Designing a minibinder against the toxin Doc

The target is the toxin Doc from Streptosporangiales, and the sequence used here may represent one domain of the protein.

Target sequence: MIRYISCEQGLRIARHATGAPIEVRDIGLFEAALLRPQTSLFGRDAYPDLPTKAAAILHSILSNHPFVDGNKRAGWLTTYVFCAKNGVEIEPQDDDAAYDFVIAVASGKLTEVGEIADVLRGFTAAS

Starting design, a minibinder of 74 residues: MSKEKKQEIGLLFLLTMLALKDEDETEEETRKEFEELAKKMGVKNEEQFEKIFKKVMDGNDDDITMEDLEKLFN

Predicted structure:
């Protein structure tokens, strides 16, 4: 059974992302990002496995910008913690790989949840 | 491992513990989860783990510094 990040947990993660009080631009967008992995379509889980659920969270945070600043780091940390809460550690080979991935999602170079999930799967297999 | 890397991995460890902490679990169940996480993430310093564990369980995680997290790996 998948364990999800609550809004309270997510805000605590985001606060640590910047080392300062985080400014929330739109709390509803953040709540929606955290709820997105539980989306049902036609009576089925729209995001059927952990990597696609994690990708949905990351894509939503980086695309919708729920915070005034720190969305990339908050998105990455939230995605990491979501996977780790479910027993899966994402371990990029190096910090540049993680950074380039997050930039690609944030800039719109990587927009499809399935493609984002494939990258995340690669980070979990590389351990 | 560099100081900056120890701090980053330590932060990931702290945030994952905060997300795992569940009021419906006993302290023993929580400790086992945190110990398993610590082992997976390479936490070496048992004394420092205990200090951080107590702060998390007491709700005092805001008092944890990046230097505290770095020490987990010393």
């Amino acid at each position: 059974m998948i364990r999800y990040i609550s809004c309270e947990q997510g805000l605590r993660i985001a606060r640590h992302a910047t080392g300062a009080p985080i400014e929330v631009r739109d709390i509803g967008l953040f709540e929606a990002a955290l709820l997105r992995p539980q989306t049902s379509l036609f009576g089925r889980d729209a995001y059927p496995d952990l990597p696609t659920k994690a990708a949905a969270i990351l894509h939503s945070i980086l695309s919708n910008h729920p915070f005034v600043d720190g969305n990339k780091r908050a998105g990455w940390l939230t995605t990491y913690v979501f996977c780790a809460k479910n027993g899966v550690e994402i371990e990029p080979q190096d910090d540049d790989a993680a950074y380039d991935f997050v930039i690609a999602v944030a800039s719109g170079k990587l927009t499809e949840v399935g493609e984002i999930a494939d990258v995340l799967r690669g980070f979990t297999a590389a351990s | 491992m560099s100081k900056e890397k120890k701090q980053e991995i330590g932060l990931l460890f702290l945030l994952t513990m905060l997300a795992l902490k569940d009021e419906d679990e006993t302290e023993e169940e929580t400790r086992k989860e945190f110990e398993e996480l610590a082992k997976k993430m390479g936490v070496k310093n048992e004394e420092q783990f205990e200090k951080i564990f107590k702060k998390v369980m007491d709700g005092n995680d805001d008092d944890i510094t990046m230097e505290d997290l770095e020490k987990l790996f010393n």

The site on Doc is mostly helical. One stretch supplies Glu8, Gln9, Arg12, Ile13, Arg15, His16 and Ala17, another supplies Arg73, Leu77, Tyr80, Val81, Ala84 and Lys85, and Arg3 and Ile5 lie in a loop region. The starting binder meets this surface with its first helix, parts of its second helix and a later loop.

Each variant is made from the best design so far, called the parent, and compared with it. All structures and outcomes here are computed predictions, not laboratory measurements.

1. What impact does D61N have on binding strength? Predicted strength falls sharply. In the parent, binder Asp61 sits in a loop, resting against target Arg12 and forming a salt bridge with it. Asn61 holds no lasting contact with the target. Asparagine is nearly the same size as aspartate, so the missing negative charge is the likely cause.

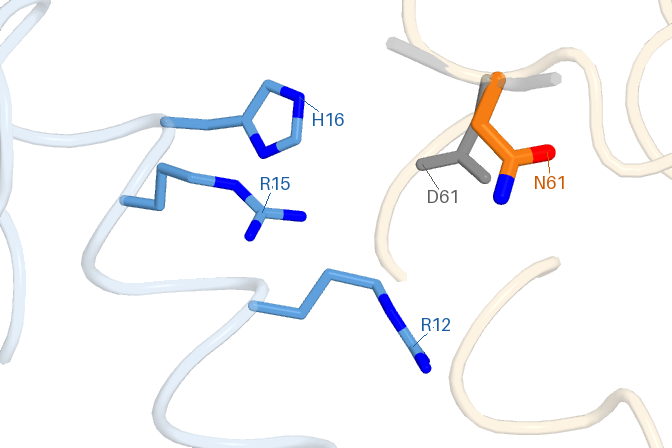
D61N beside target Arg12, Arg15 and His16, with the old side chain in gray, the new one in orange and target residues in blue. Here and below, any dashes link polar atoms that lie close in one sampled model; some don't hold up in repeat predictions, and the text doesn't count them.

2. Does the variant with L11S and D61A outperform the parent at binding? No, it is predicted to do far worse. Binder Leu11, in the first helix, lies against target His16 in the parent, while binder Asp61 pairs with target Arg12. With both shortened, the binder cannot be placed reliably on the target. Losing a nonpolar contact and a charge together probably hurts, but their shares cannot be separated.

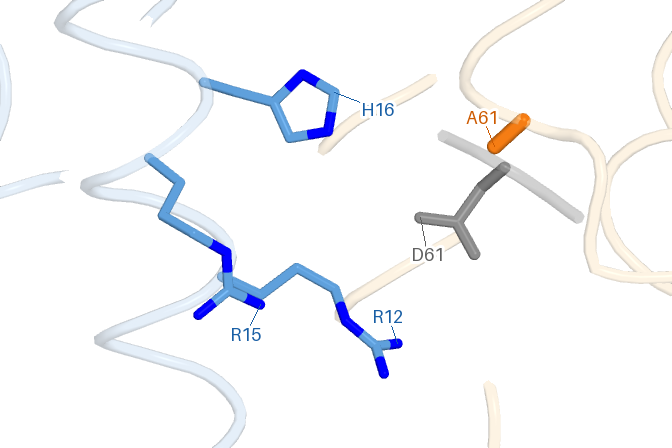
D61A with target Arg12, Arg15 and His16.

3. Does L12I enhance binding to the target? No, it reduces predicted binding. Binder Leu12, in the first helix, leans on target Tyr80. Isoleucine keeps that contact and also reaches target Leu77, but binder Leu15 loses its own contact with Leu77. Branching closer to the backbone may disturb how neighboring side chains fit, so an added contact need not be a net gain.

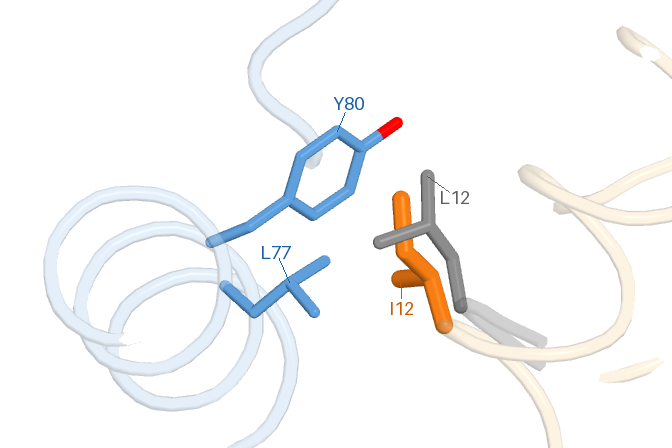
L12I with target Leu77 and Tyr80.

4. How does L11Q affect binding strength? Computed strength decreases. Binder Leu11 packs against target His16, whereas Gln11 hydrogen bonds to the backbone of His16 and to target Arg73. Meanwhile, binder Glu8 loses its salt bridge to Arg73 and sits near the similarly charged target Asp95. The new hydrogen bonds apparently do not repay the lost packing and charge pairing.

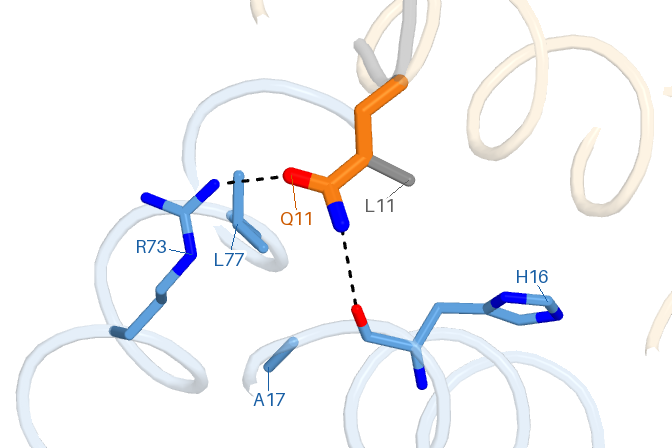
L11Q with target His16, Ala17, Arg73 and Leu77.

5. Does the L12D variant bind better than the parent? No, it is expected to bind much less well. The leucine that rests on target Tyr80 gives way to a short, negatively charged side chain, and no dependable bound arrangement emerges. Aspartate offers an aromatic ring little nonpolar surface and is costly to strip of water, which may explain the drop.

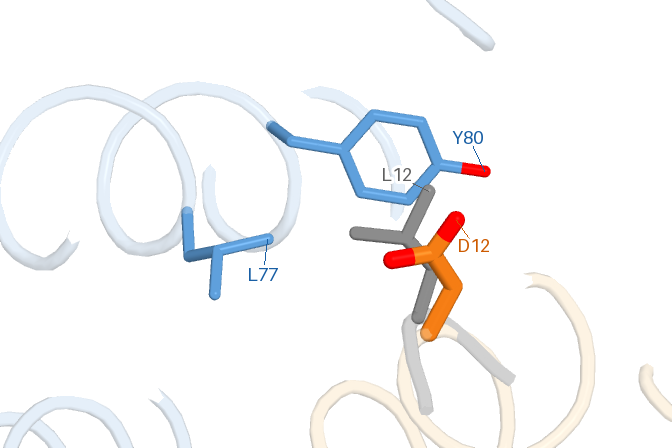
L12D with target Leu77 and Tyr80.

6. Does T16W strengthen binding? No, it greatly weakens modelled binding. Binder Thr16, in the first helix, touches target Ala84, and tryptophan extends that contact to target Tyr80 and Glu89. Binder Leu14 and Leu15 gain packing with target His16 and Val81, respectively. However, binder Glu8 again loses target Arg73 and lies near target Asp95. The bulky ring may shift the helix at the expense of that salt bridge.

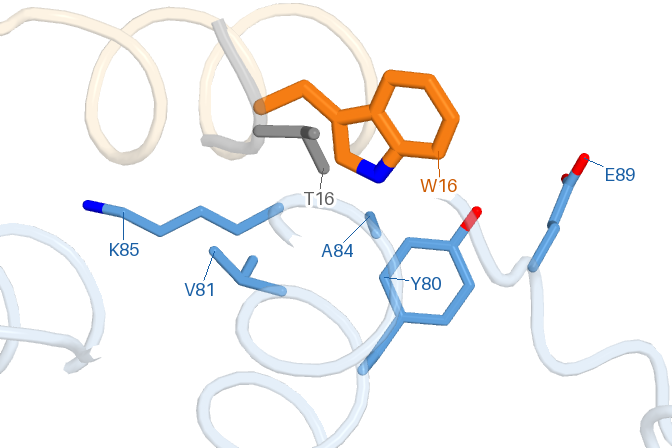
T16W with target Tyr80, Val81, Ala84, Lys85 and Glu89.

7. What does L12R do to binding strength? Predicted strength increases, and this variant becomes the parent. Binder Arg12 lies against target Tyr80, just as leucine does, so the contacts alone do not explain the gain. One possibility is that arginine's long, flexible chain preserves packing without isoleucine's early branch, while its positive end suits the aromatic ring better than aspartate's negative one.

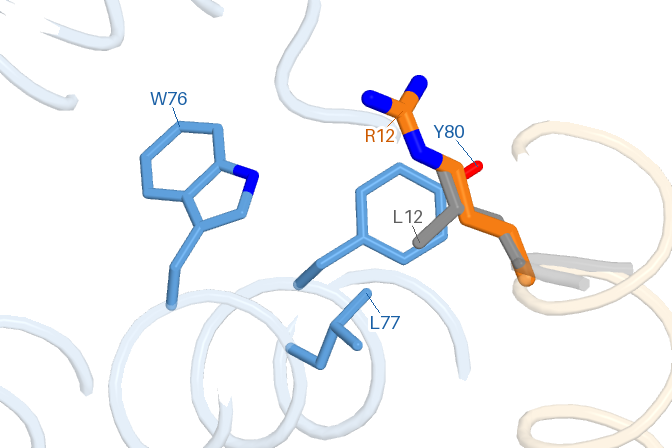
L12R with target Trp76, Leu77 and Tyr80.

8. Does the L15F variant outperform the parent? No, its predicted binding is far poorer. Binder Leu15, in the first helix, nestles among target Ile13, His16 and Leu77, spanning both helical stretches of the site. With phenylalanine there, the binder's placement becomes uncertain. A large, rigid ring probably does not fit the space that leucine occupies.

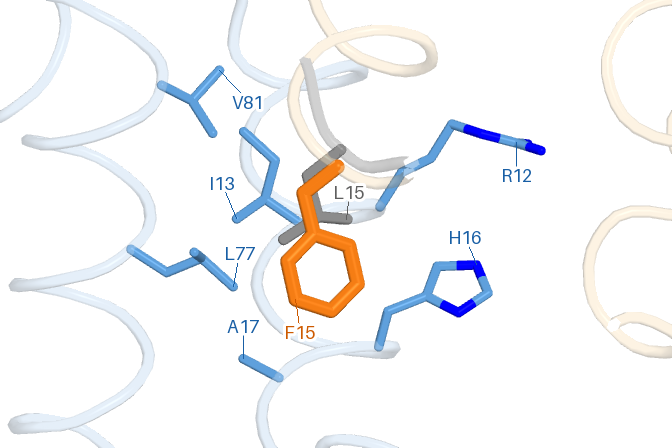
L15F with target Arg12, Ile13, His16, Ala17, Leu77 and Val81.

9. Do L14I and L15I together enhance binding? No, computed binding is about the same, and neither change is kept. In the first helix, binder Leu14 only grazes target His16, while Ile14 packs against it. Binder Ile15 retains target Ile13, His16 and Leu77 and adds Val81, but binder Thr16 loses target Ala84. This region seems to tolerate aliphatic side chains of the same size, at least in this pairing.

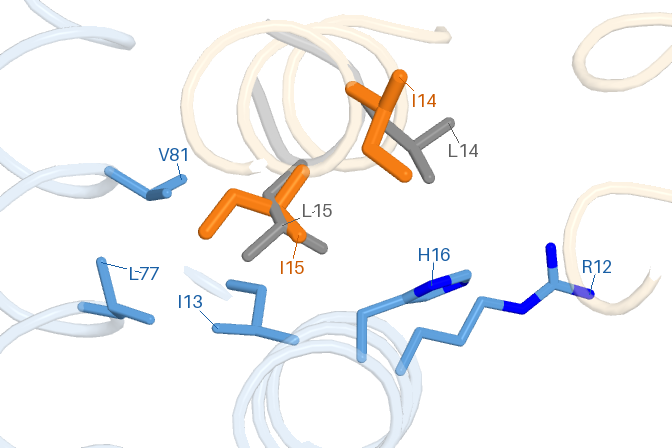
L14I and L15I with target Arg12, Ile13, His16, Leu77 and Val81.

10. What is the impact of K5Q and A19G on binding strength? Predicted strength rises greatly, and both changes join L12R in the parent. In the first helix, binder Lys5 forms a salt bridge with target Asp95, whereas Gln5 has no stable partner. Binder Gly19 keeps alanine's backbone hydrogen bonds to target Gln9 and Lys85. Nearby, binder Leu18 gains contact with target His16, binder Lys21 gains a backbone hydrogen bond to target Gln9, and binder Asp22 gains a salt bridge to target Arg3, although binder Thr16 leaves target Ala84. Removing the methyl group may let the helix end and following loop settle closer, but neither change is tested alone.

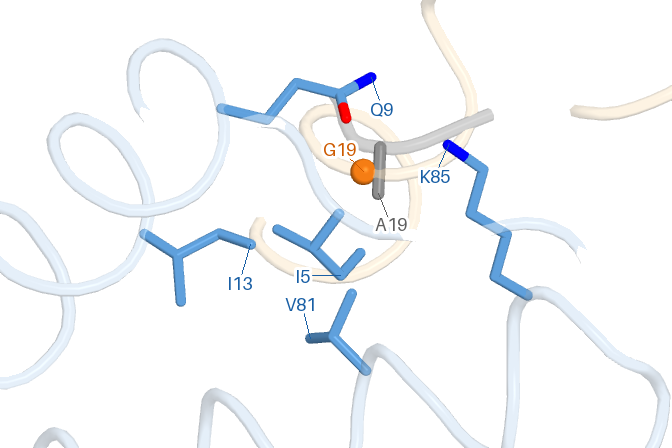
A19G with target Ile5, Gln9, Ile13, Val81 and Lys85.

11. Does the variant with R12W and D22Q bind better than the parent? No, it is predicted to fall far short. In the parent, binder Arg12 rests on target Tyr80, and binder Asp22, in the loop, forms salt bridges with target Arg3 and Lys85 and a hydrogen bond with target Gln9. The variant yields no trustworthy bound structure. Tryptophan's bulk, glutamine's lack of charge or both could be responsible.

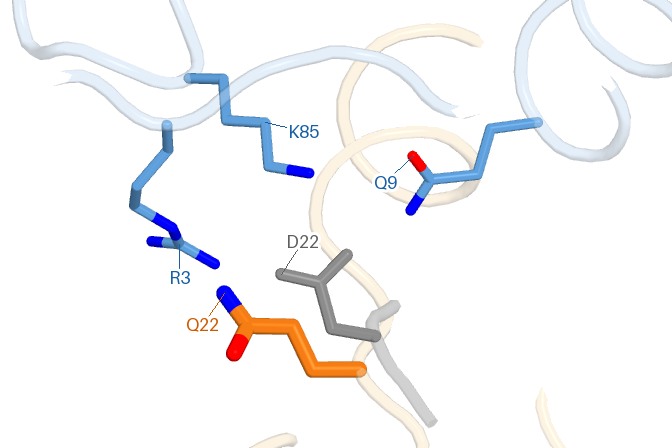
D22Q with target Arg3, Gln9 and Lys85, shown with the variant laid onto the parent's pose.

12. Does D62W improve binding to the target? No, it lowers expected binding. Binder Asp62, a loop residue, forms a salt bridge with target Arg15. Tryptophan instead spreads across target Arg12, Arg15 and His16. Binder Leu15 also gains target Ala17, and binder Glu23 is no longer close to the like charge of target Glu8. Despite these apparent benefits, the result suggests that this arginine-rich patch is better served by a negative charge than by a broad ring.

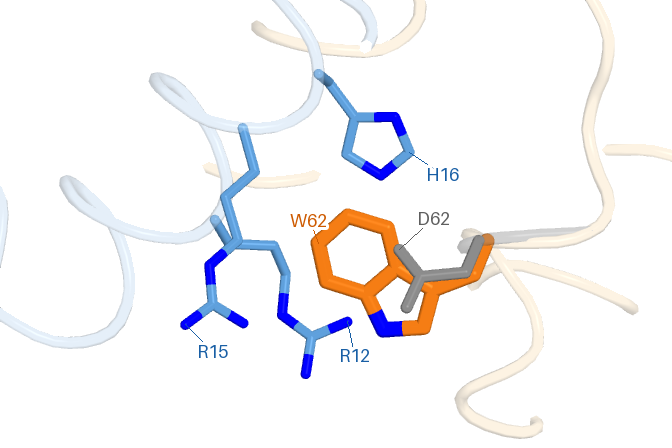
D62W with target Arg12, Arg15 and His16.

13. How does K21L alter binding strength? Modelled strength decreases. Binder position 21, in the loop after the first helix, keeps its backbone hydrogen bond to target Gln9. The losses fall on its neighbors: binder Leu18 parts from target His16, and binder Asp22 loses its salt bridge to target Arg3 and its hydrogen bond to Gln9. Lysine may help indirectly, by favoring a loop shape that presents these residues well.

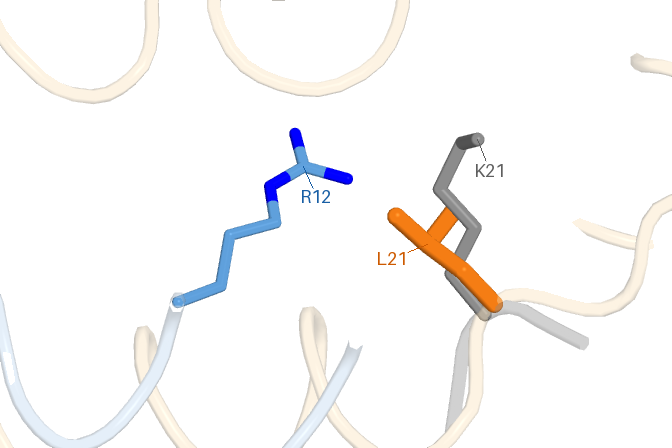
K21L with target Arg12.

14. Does the variant with L15F and D62N outperform the parent at binding? No, it is computed to be much worse. Binder Phe15 retains target His16 and Leu77 but loses Ile13, and binder Asn62 holds target Arg15 by a hydrogen bond in place of a salt bridge. Binder Glu8 and Leu11 lose target Arg73 and His16, respectively, and binder Lys21 comes near the positive target Arg12. Since L15F alone is so damaging in variant 8, it could account for this result, leaving the effect of D62N unclear.

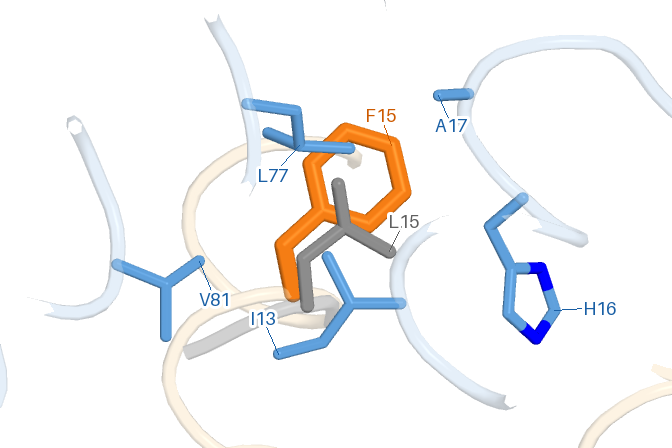
L15F with target Ile13, His16, Ala17, Leu77 and Val81.

15. Do D22W and M41K enhance binding? No, they sharply reduce predicted binding. Binder Trp22 makes no persistent contact, giving up aspartate's links to target Arg3, Gln9 and Lys85. In the second helix, binder Met41 only brushes target Tyr80, while Lys41 hydrogen bonds to it and forms a salt bridge with target Glu89. The loss at position 22 plausibly outweighs these additions, though the two changes are not separated.

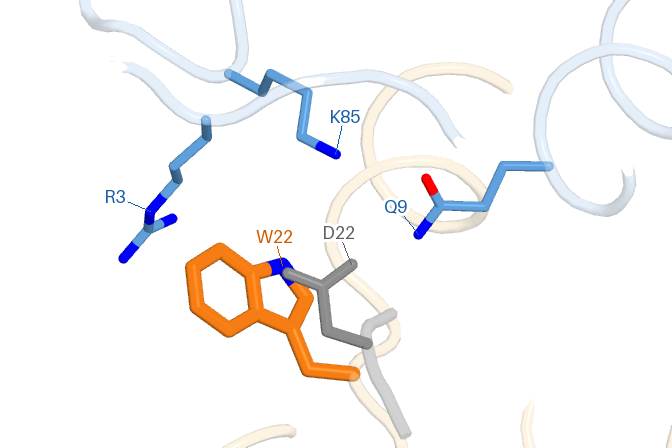
D22W with target Arg3, Gln9 and Lys85.

16. What effect do G19I and D22Q have on binding strength? Expected strength drops steeply. Where binder Gly19 makes backbone hydrogen bonds, Ile19 presses against target Gln9, Ile13, Val81 and Lys85, and binder Gln22 keeps none of aspartate's contacts. Binder Leu11 and Leu15 gain target Leu77 and Val81, respectively, and binder Glu23 moves clear of target Glu8. However, binder Lys21 loses its backbone bond to Gln9, and binder Glu25 loses a salt bridge to target Arg3. Isoleucine may prop the loop away while glutamine removes its attraction, but either could dominate.

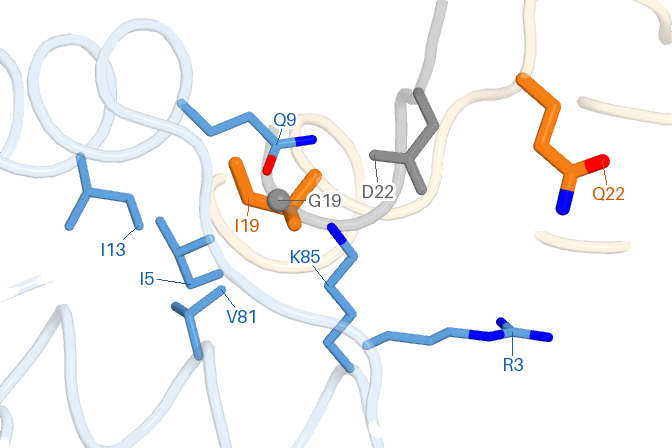
G19I and D22Q with target Arg3, Ile5, Gln9, Ile13, Val81 and Lys85.

17. Does the variant with L18E and L20H bind better than the parent? No, it is predicted to bind far less well. Near the end of the parent's first helix, Leu18 lies against target Arg12 and His16, and Leu20 against target Lys85. With both replaced, the binder has no reliable position on the target. Arginine and lysine have long nonpolar stems, which may suit leucine better than these polar replacements, although the pair does not reveal which change matters more.

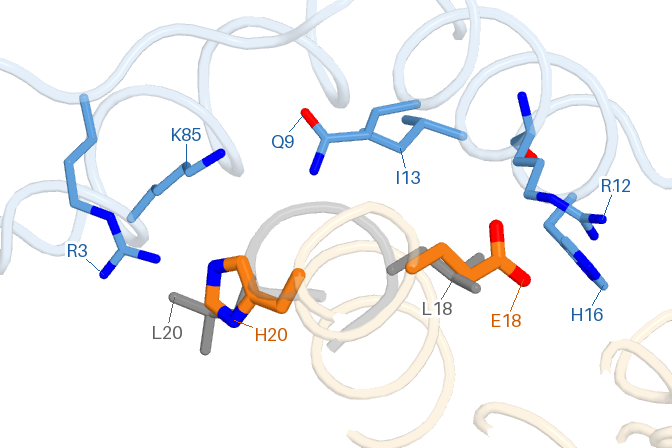
L18E and L20H with target Arg3, Gln9, Arg12, Ile13, His16 and Lys85, shown with the variant laid onto the parent's pose.

The best design overall is variant 10, which carries K5Q, L12R and A19G. It is predicted to bind far better than the starting design, and its interface is modelled with confidence.

Final sequence: MSKEQKQEIGLRFLLTMLGLKDEDETEEETRKEFEELAKKMGVKNEEQFEKIFKKVMDGNDDDITMEDLEKLFN

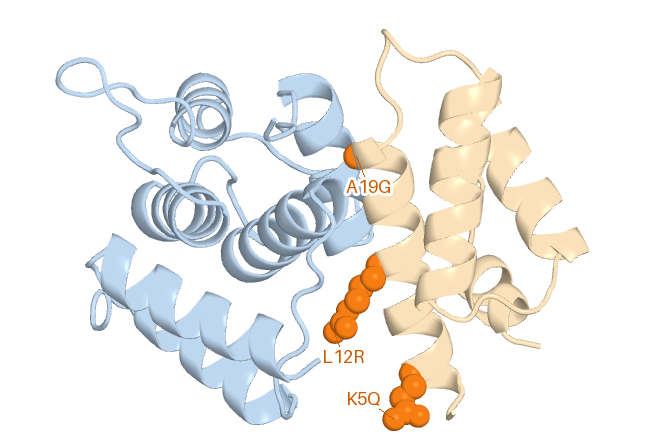
The whole final complex, with the target in pale blue, the binder in pale orange and the changes K5Q, L12R and A19G as orange spheres.

The predictions favor a binder whose first helix lays aliphatic side chains along the site. Binder Leu15 sits among target Ile13, His16 and Leu77, binder Leu11, Leu14 and Leu18 gather around target His16, and binder Leu20 meets target Lys85. Isoleucine is tolerated at positions 14 and 15 together. At binder position 12, facing target Tyr80, arginine is the best of the residues tried. Glycine is favored at binder position 19, with the caveat that its gain comes jointly with K5Q.

Around this core, the predictions favor acidic side chains opposite the target's positive ones: binder Glu8 with target Arg73, binder Asp22 with target Arg3 and Lys85, binder Glu25 and Glu33 with target Arg3, and binder Asp61 and Asp62 with target Arg12 and Arg15, respectively. The clearest evidence is for Asp61, since Asp22 is only ever changed alongside another residue and the glutamates are never changed.

On the binder, the predictions argue against large rings at positions 15, 16 and 62, glutamine at 11, aspartate or isoleucine at 12, leucine at 21 and removing the charge at 61. Paired changes also cast doubt on bulk at 19, neutral residues at 22 and polar residues at 18 and 20. Across these variants, extra packing tends to be a poor trade when it costs a salt bridge to one of the target's arginines.